The target is the S100-B-like protein from Myliobatiformes.

Target sequence: MTELEKCIGALVAIFQNYAGKEGNPNSLNRSEVKDLLKSQLPGLLKNPNDKEGLDKVMMDLNGDGEMDFVEFGQLVILLGAFCHESLKNMPKEKYKA

Starting minibinder: SEAEEEYEEAAEELEEEAEEAEEEVEEMAEEEGEEEAERKRRMFRRFRRIFRRFARRNGRRSLMVLLTLSLLVIFMKQILNQ

Structure prediction before any mutation:
């Protein structure tokens, strides 16, 4: 199994684990999205202010905004795009001179 | 309706936080130098371009747009702390 195949399978498995906890097993409710982000992306939310901001967005919203797997994948790619840009502009540790 | 107003209010608050981060870059220019400030400005422009690209797909008042704004703000604030 290639590394890319492992990544895709892991994304599917992570989604299923959180969506399967309650309600519709094919979508994440707002609580499940919050739990997923806090548990699976702790490096993104290291700053307490960032956790508080995410909680505010997730808790202040009325409605039934659920996330299916396609939307979860879009969120993951968005994160990848931000991370990719951040790494492109950081000094790489040198190759040895 | 109520949900629509709450989405708009949350989006406005997040956009204000993003603007505050951009203003803080200018304050840092006074303290840390124009070169560092320009680096951070370039990264913020790239992040906003990424956000706009994703936001066009999702409509104005969706959970996805709000999450995308939240992530934009988080990444901008991480750059400020570098």
């Amino acid at each position: 199994m290639t590394e890319l195949e492992k990544c895709i399978g892991a994304l599917v498995a992570i989604f299923q684990n959180y969506a399967g906890k309650e309600g519709n097993p094919n979508s994440l409710n707002r609580s499940e999205v919050k739990d997923l982000l806090k548990s699976q992306l702790p490096g993104l939310l290291k700053n307490p202010n960032d956790k508080e901001g995410l909680d505010k967005v997730m808790m202040d919203l009325n409605g039934d905004g659920e996330m299916d797997f396609v939307e979860f994948g879009q969120l993951v790619i968005l994160l990848g795009a931000f991370c990719h840009e951040s790494l492109k502009n950081m000094p790489k540790e040198k190759y040895k001179a | 309706s109520e949900a629509e107003e709450e989405y708009e209010e949350a989006a406005e608050e997040l956009e204000e936080e993003a603007e505050e981060a951009e203003e803080e870059v200018e304050e840092m220019a006074e303290e840390e130098g124009e070169e560092e400030a320009e680096r951070k400005r370039r990264m913020f422009r790239r992040f906003r371009r990424i956000f706009r690209r994703f936001a066009r797909r999702n409509g104005r008042r969706s959970l996805m747009v709000l999450l995308t704004l939240s992530l934009l703000v988080i990444f901008m604030k991480q750059i400020l702390n570098q």

All structures and effects described here are model predictions, and none has been checked by experiment.

The first variant carries S70F in binder helix 3, where the serine only grazes target V57. The swap is predicted to boost binding, and this variant becomes the reference. The new ring lies against target L45, D50, G53, L54 and V57, probably filling a largely nonpolar hollow that a small polar side chain leaves empty.

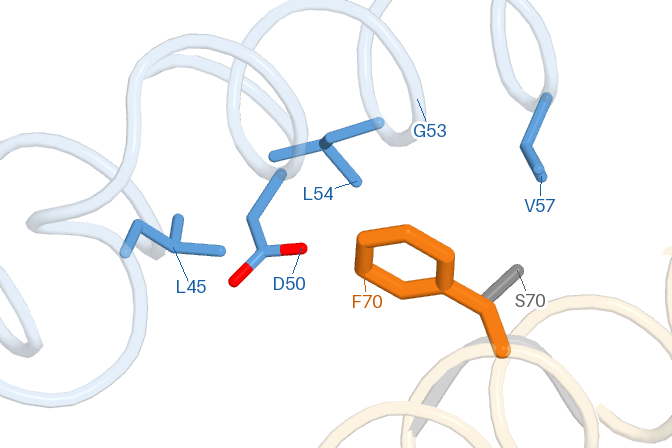
Binder swap S70F beside target L45, D50, G53, L54 and V57, with the old side chain gray, the new one orange and target residues blue. Each close-up shows one of several predicted models, with close polar atoms joined by dashes; some don't hold up in repeat predictions, and the text doesn't count them.

M43Q and F54W alter helix 2, where M43 touches target E85 and N89, and F54 touches target Q74 and L78. Together they are predicted to diminish binding. Q43 hydrogen-bonds to N89 and the E85 backbone, while W54 keeps only L78. Exposed hydrogen bonds may be a poor trade for nonpolar contact, though either swap could be responsible.

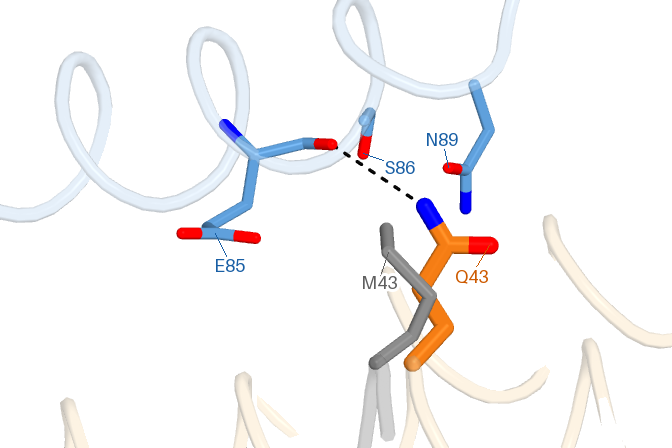
Binder swap M43Q with target E85, S86 and N89.

In helix 3, M64L replaces a residue touching target E71, and F75L one touching target L44, L79, F82 and C83. Predicted binding gets a boost, and both swaps enter the reference. L64 extends its reach to target Q74 and L75, while the binder's L75 retains target L44 and F82. Binder T68 and L71 gain contacts with target F82 and L44, respectively, suggesting that the helix seats better.

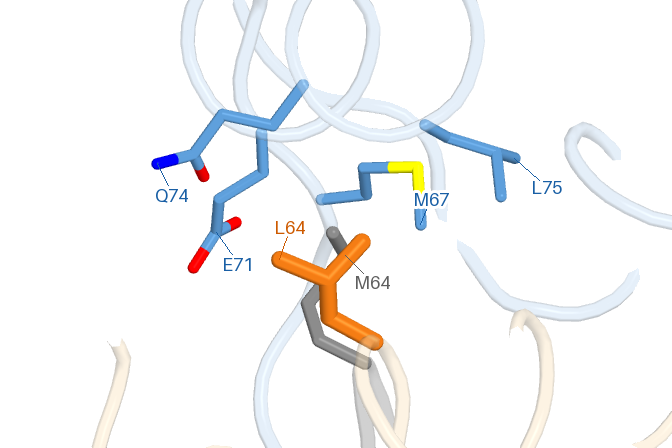
Binder swap M64L with target M67, E71, Q74 and L75.

E2A changes a helix 1 residue with no lasting target contact, and L66V shortens a helix 3 residue touching target V57 and L61. Predicted binding is essentially unchanged, so the reference stands. A2 remains uninvolved and V66 keeps only L61, suggesting some tolerance for a smaller side chain there.

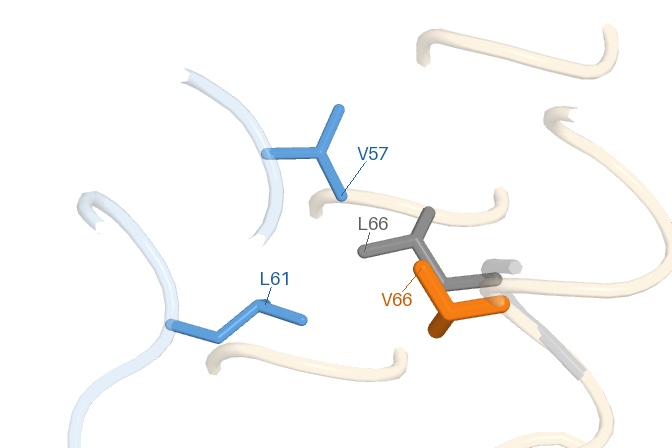
Binder swap L66V with target V57 and L61.

L72W enlarges a helix 3 residue that rests against target F82. This swap is predicted to diminish binding and is dropped. Tryptophan still meets F82, but binder T68 loses that ring and binder Q78 loses its hydrogen bond to the target G43 backbone. The bulky indole may displace its neighbors without reaching a new partner.

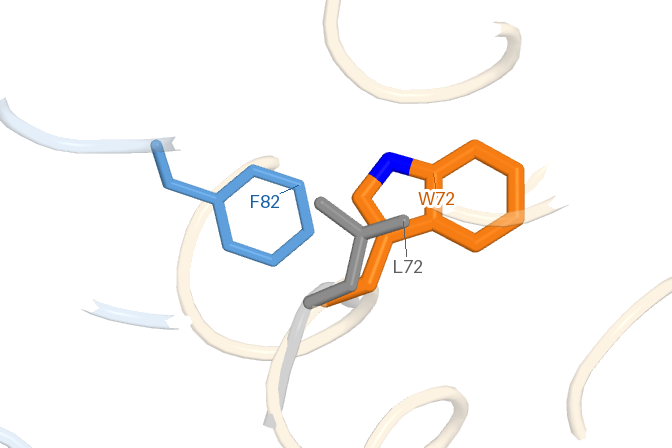
Binder swap L72W with target F82.

The next variant combines F47E, at a helix 2 contact with target F82 and E85, and L63F, at a helix 3 contact with target M58 and L61. The pair is predicted to diminish binding. F63 adds target R30, while E47 keeps only F82. A carboxylate beside an aromatic ring and near the acidic E85 is a plausible cost, although it is not tested alone.

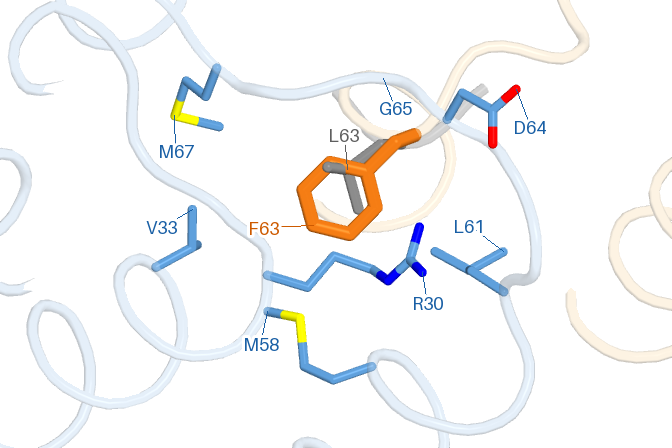
Binder swap L63F with nearby target residues including R30, M58 and L61.

F47L revisits the contact with target F82 and E85, alongside L71W, whose leucine meets target L44, L75 and L79. The swaps are predicted to diminish binding sharply. L47 keeps the same partners and W71 adds target L37 and L41, but binder Q78 loses its hydrogen bonds to the target backbone. Tryptophan may wedge the end of helix 3 away, although L47 could share the blame.

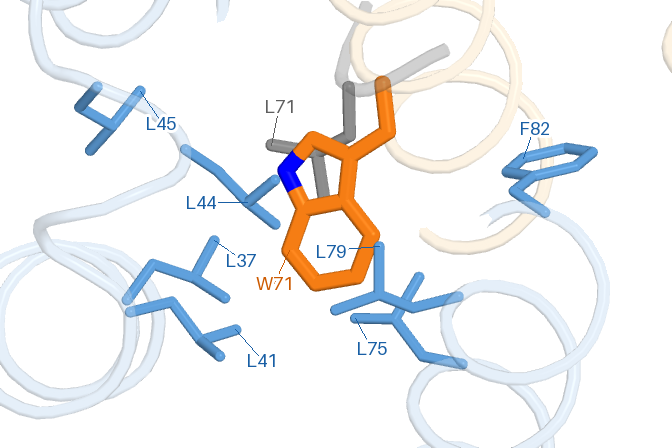
Binder swap L71W among target L37, L41, L44, L45, L75, L79 and F82.

M43I replaces a methionine now touching target S86 and N89, and L72M the leucine against target F82. A boost in binding is predicted, making this the reference. I43 keeps S86 and M72 keeps F82, while nearby contacts rearrange. Flexible methionine may fit the ring more comfortably, but the contacts do not single out either swap.

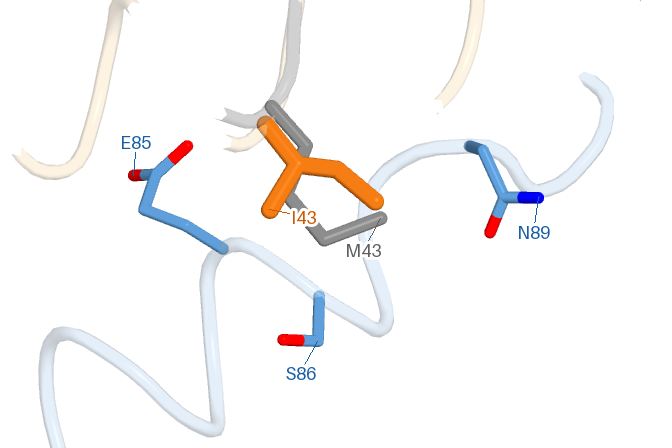
Binder swap M43I with target E85, S86 and N89.

E6N changes a helix 1 residue hydrogen-bonded to the target N62 backbone, and M72I changes the contact with target F82. The variant is predicted to diminish binding greatly. N6 loses the bond and merely brushes target D60. I72 still meets F82, but binder I50 and F70 lose target A81 and L45, respectively. The missing bond or the stiffer, beta-branched isoleucine could account for the decline.

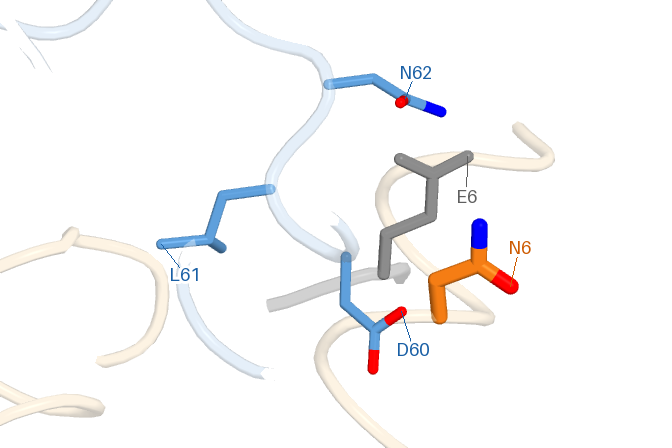
Binder swap E6N with target D60, L61 and N62.

Y7N replaces a helix 1 ring touching target L61, and I74P a helix 3 residue touching target L44 and D50. They are predicted to diminish binding severely. The binder can no longer be placed reliably, so its new contacts are unknown. Proline probably disrupts the main binding helix, while asparagine offers L61 little nonpolar surface.

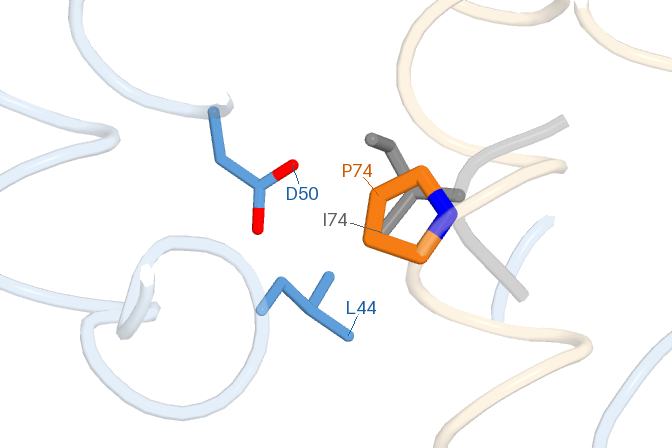
Binder swap I74P with target L44 and D50.

E6P and L14N both alter helix 1, where E6 bonds to the target N62 backbone and L14 skims target V57. Predicted binding diminishes steeply. Neither new residue holds a contact, binder Y7 leaves target L61, and binder E13 loses its salt bridge to target K56. Proline and asparagine both suit helices poorly and may loosen this one.

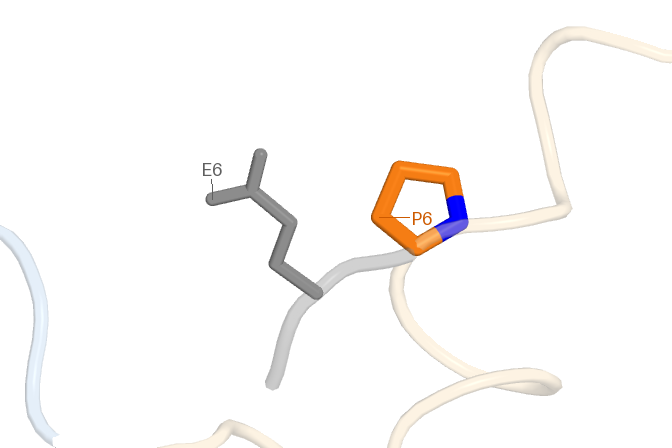
Binder swap E6P, with the old binder overlaid on the new pose and no target residue near enough to draw.

A11V affects a helix 1 position without a persistent contact, and F47M replaces the ring touching target F82 and E85. The combination is predicted to boost binding and is carried forward. V11 remains off the target, M47 keeps F82, and binder I79 gains target S86. An unbranched, adaptable side chain may suit the surface around F82, although V11 could contribute through the binder's own packing.

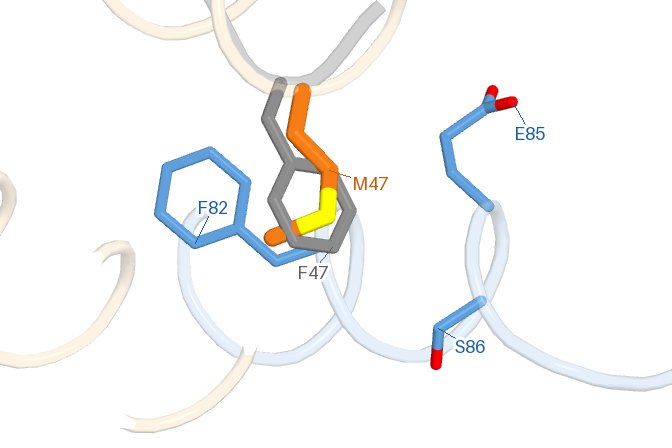
Binder swap F47M with target F82, E85 and S86.

A21L changes another helix 1 position away from the target, and F51W enlarges a helix 2 contact with target F82. Binding is predicted to stay about level, and neither swap is kept. L21 finds no target partner and W51 retains F82. Gains and losses elsewhere may cancel, with binder T68 trading target F82 for target L75.

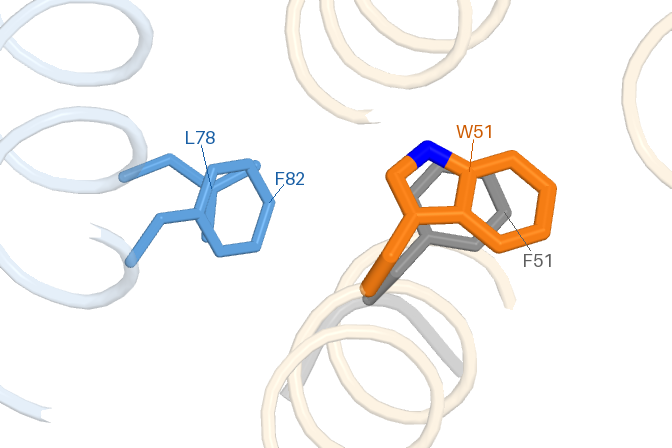
Binder swap F51W with target L78 and F82.

A21L returns with E20A in helix 1 and R61G in the loop before helix 3, all at positions lacking steady target contact. The trio is predicted to boost binding and joins the reference. None of the new residues engages the target, so contacts do not explain the gain. Glycine may ease the turn, or the other swaps may stabilize the fold.

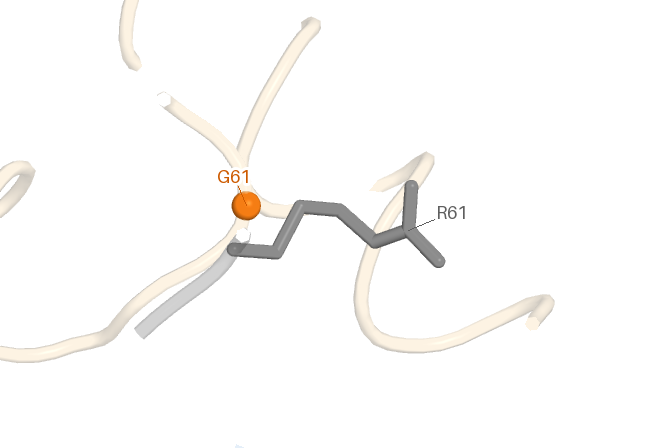
Binder swap R61G, with no target residue near enough to draw.

In helix 2, R42L replaces a faint contact with target N89, and M47I the methionine against target F82. These swaps are predicted to diminish binding substantially. L42 has no stable partner, while I47 touches F82 and E85 and binder L67 loses target M58. Isoleucine may fit this site poorly, though losing the arginine could also matter.

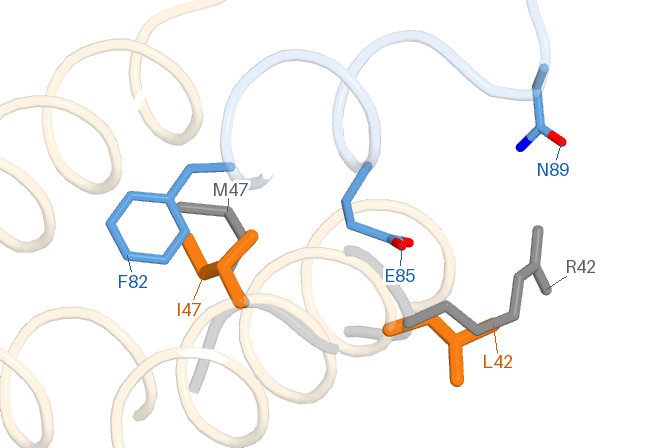
Binder swaps M47I and R42L with target F82, E85 and N89.

I50L changes a helix 2 residue spanning target A81, F82 and E85, and M72D replaces the methionine on F82. Binding is predicted to diminish markedly, leaving the reference in place. Both new residues touch only F82. Burying a charge against that ring is probably costly, and the reduced reach of L50 may add to the loss.

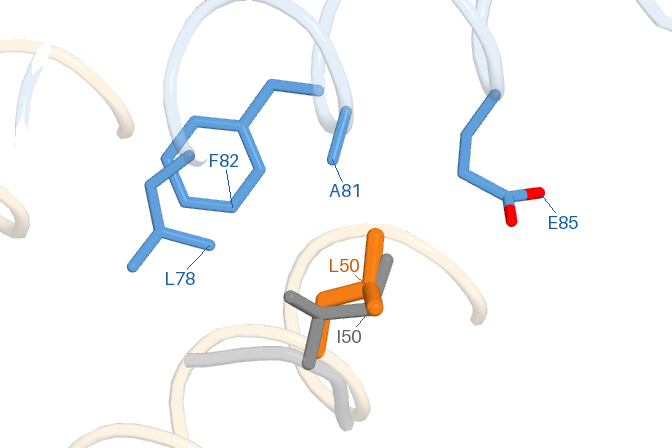
Binder swap I50L with target L78, A81, F82 and E85.

The best design carries A11V, E20A, A21L, M43I, F47M, R61G, M64L, S70F, L72M and F75L. It is predicted to bind far better than the start, with a confidently modelled interface.

Final sequence: SEAEEEYEEAVEELEEEAEALEEEVEEMAEEEGEEEAERKRRIFRRMRRIFRRFARRNGRGSLLVLLTLFLMVILMKQILNQ

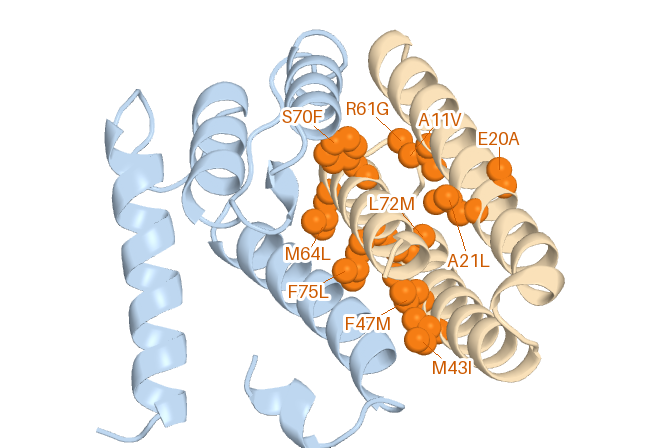
The final complex, with the target pale blue, the binder pale orange and side chains that differ from the start as orange spheres.

For this target, the predictions favor a mostly nonpolar face on binder helices 2 and 3. The best-supported feature is phenylalanine at binder position 70, against target G53, L54 and V57. Target F82 is surrounded by binder M47, I50, F51, T68, M72 and L75, with methionine favored at 47 and 72, although those gains come from paired swaps. Aliphatic side chains at binder positions 63, 64, 66, 67, 71 and 74 cover the surface around target L44, V57, M58 and L75, and binder I43 sits by target S86. At the rim, binder R46 and K77 form salt bridges with target E85 and D50, and binder Q78 bonds to the target L44 backbone.

The predictions disfavor tryptophan at binder position 72. With less certainty, because the swaps are paired, they also disfavor tryptophan at 71, acidic residues or isoleucine at 47 and 72, proline within the helices, and replacement of binder E6 or Y7.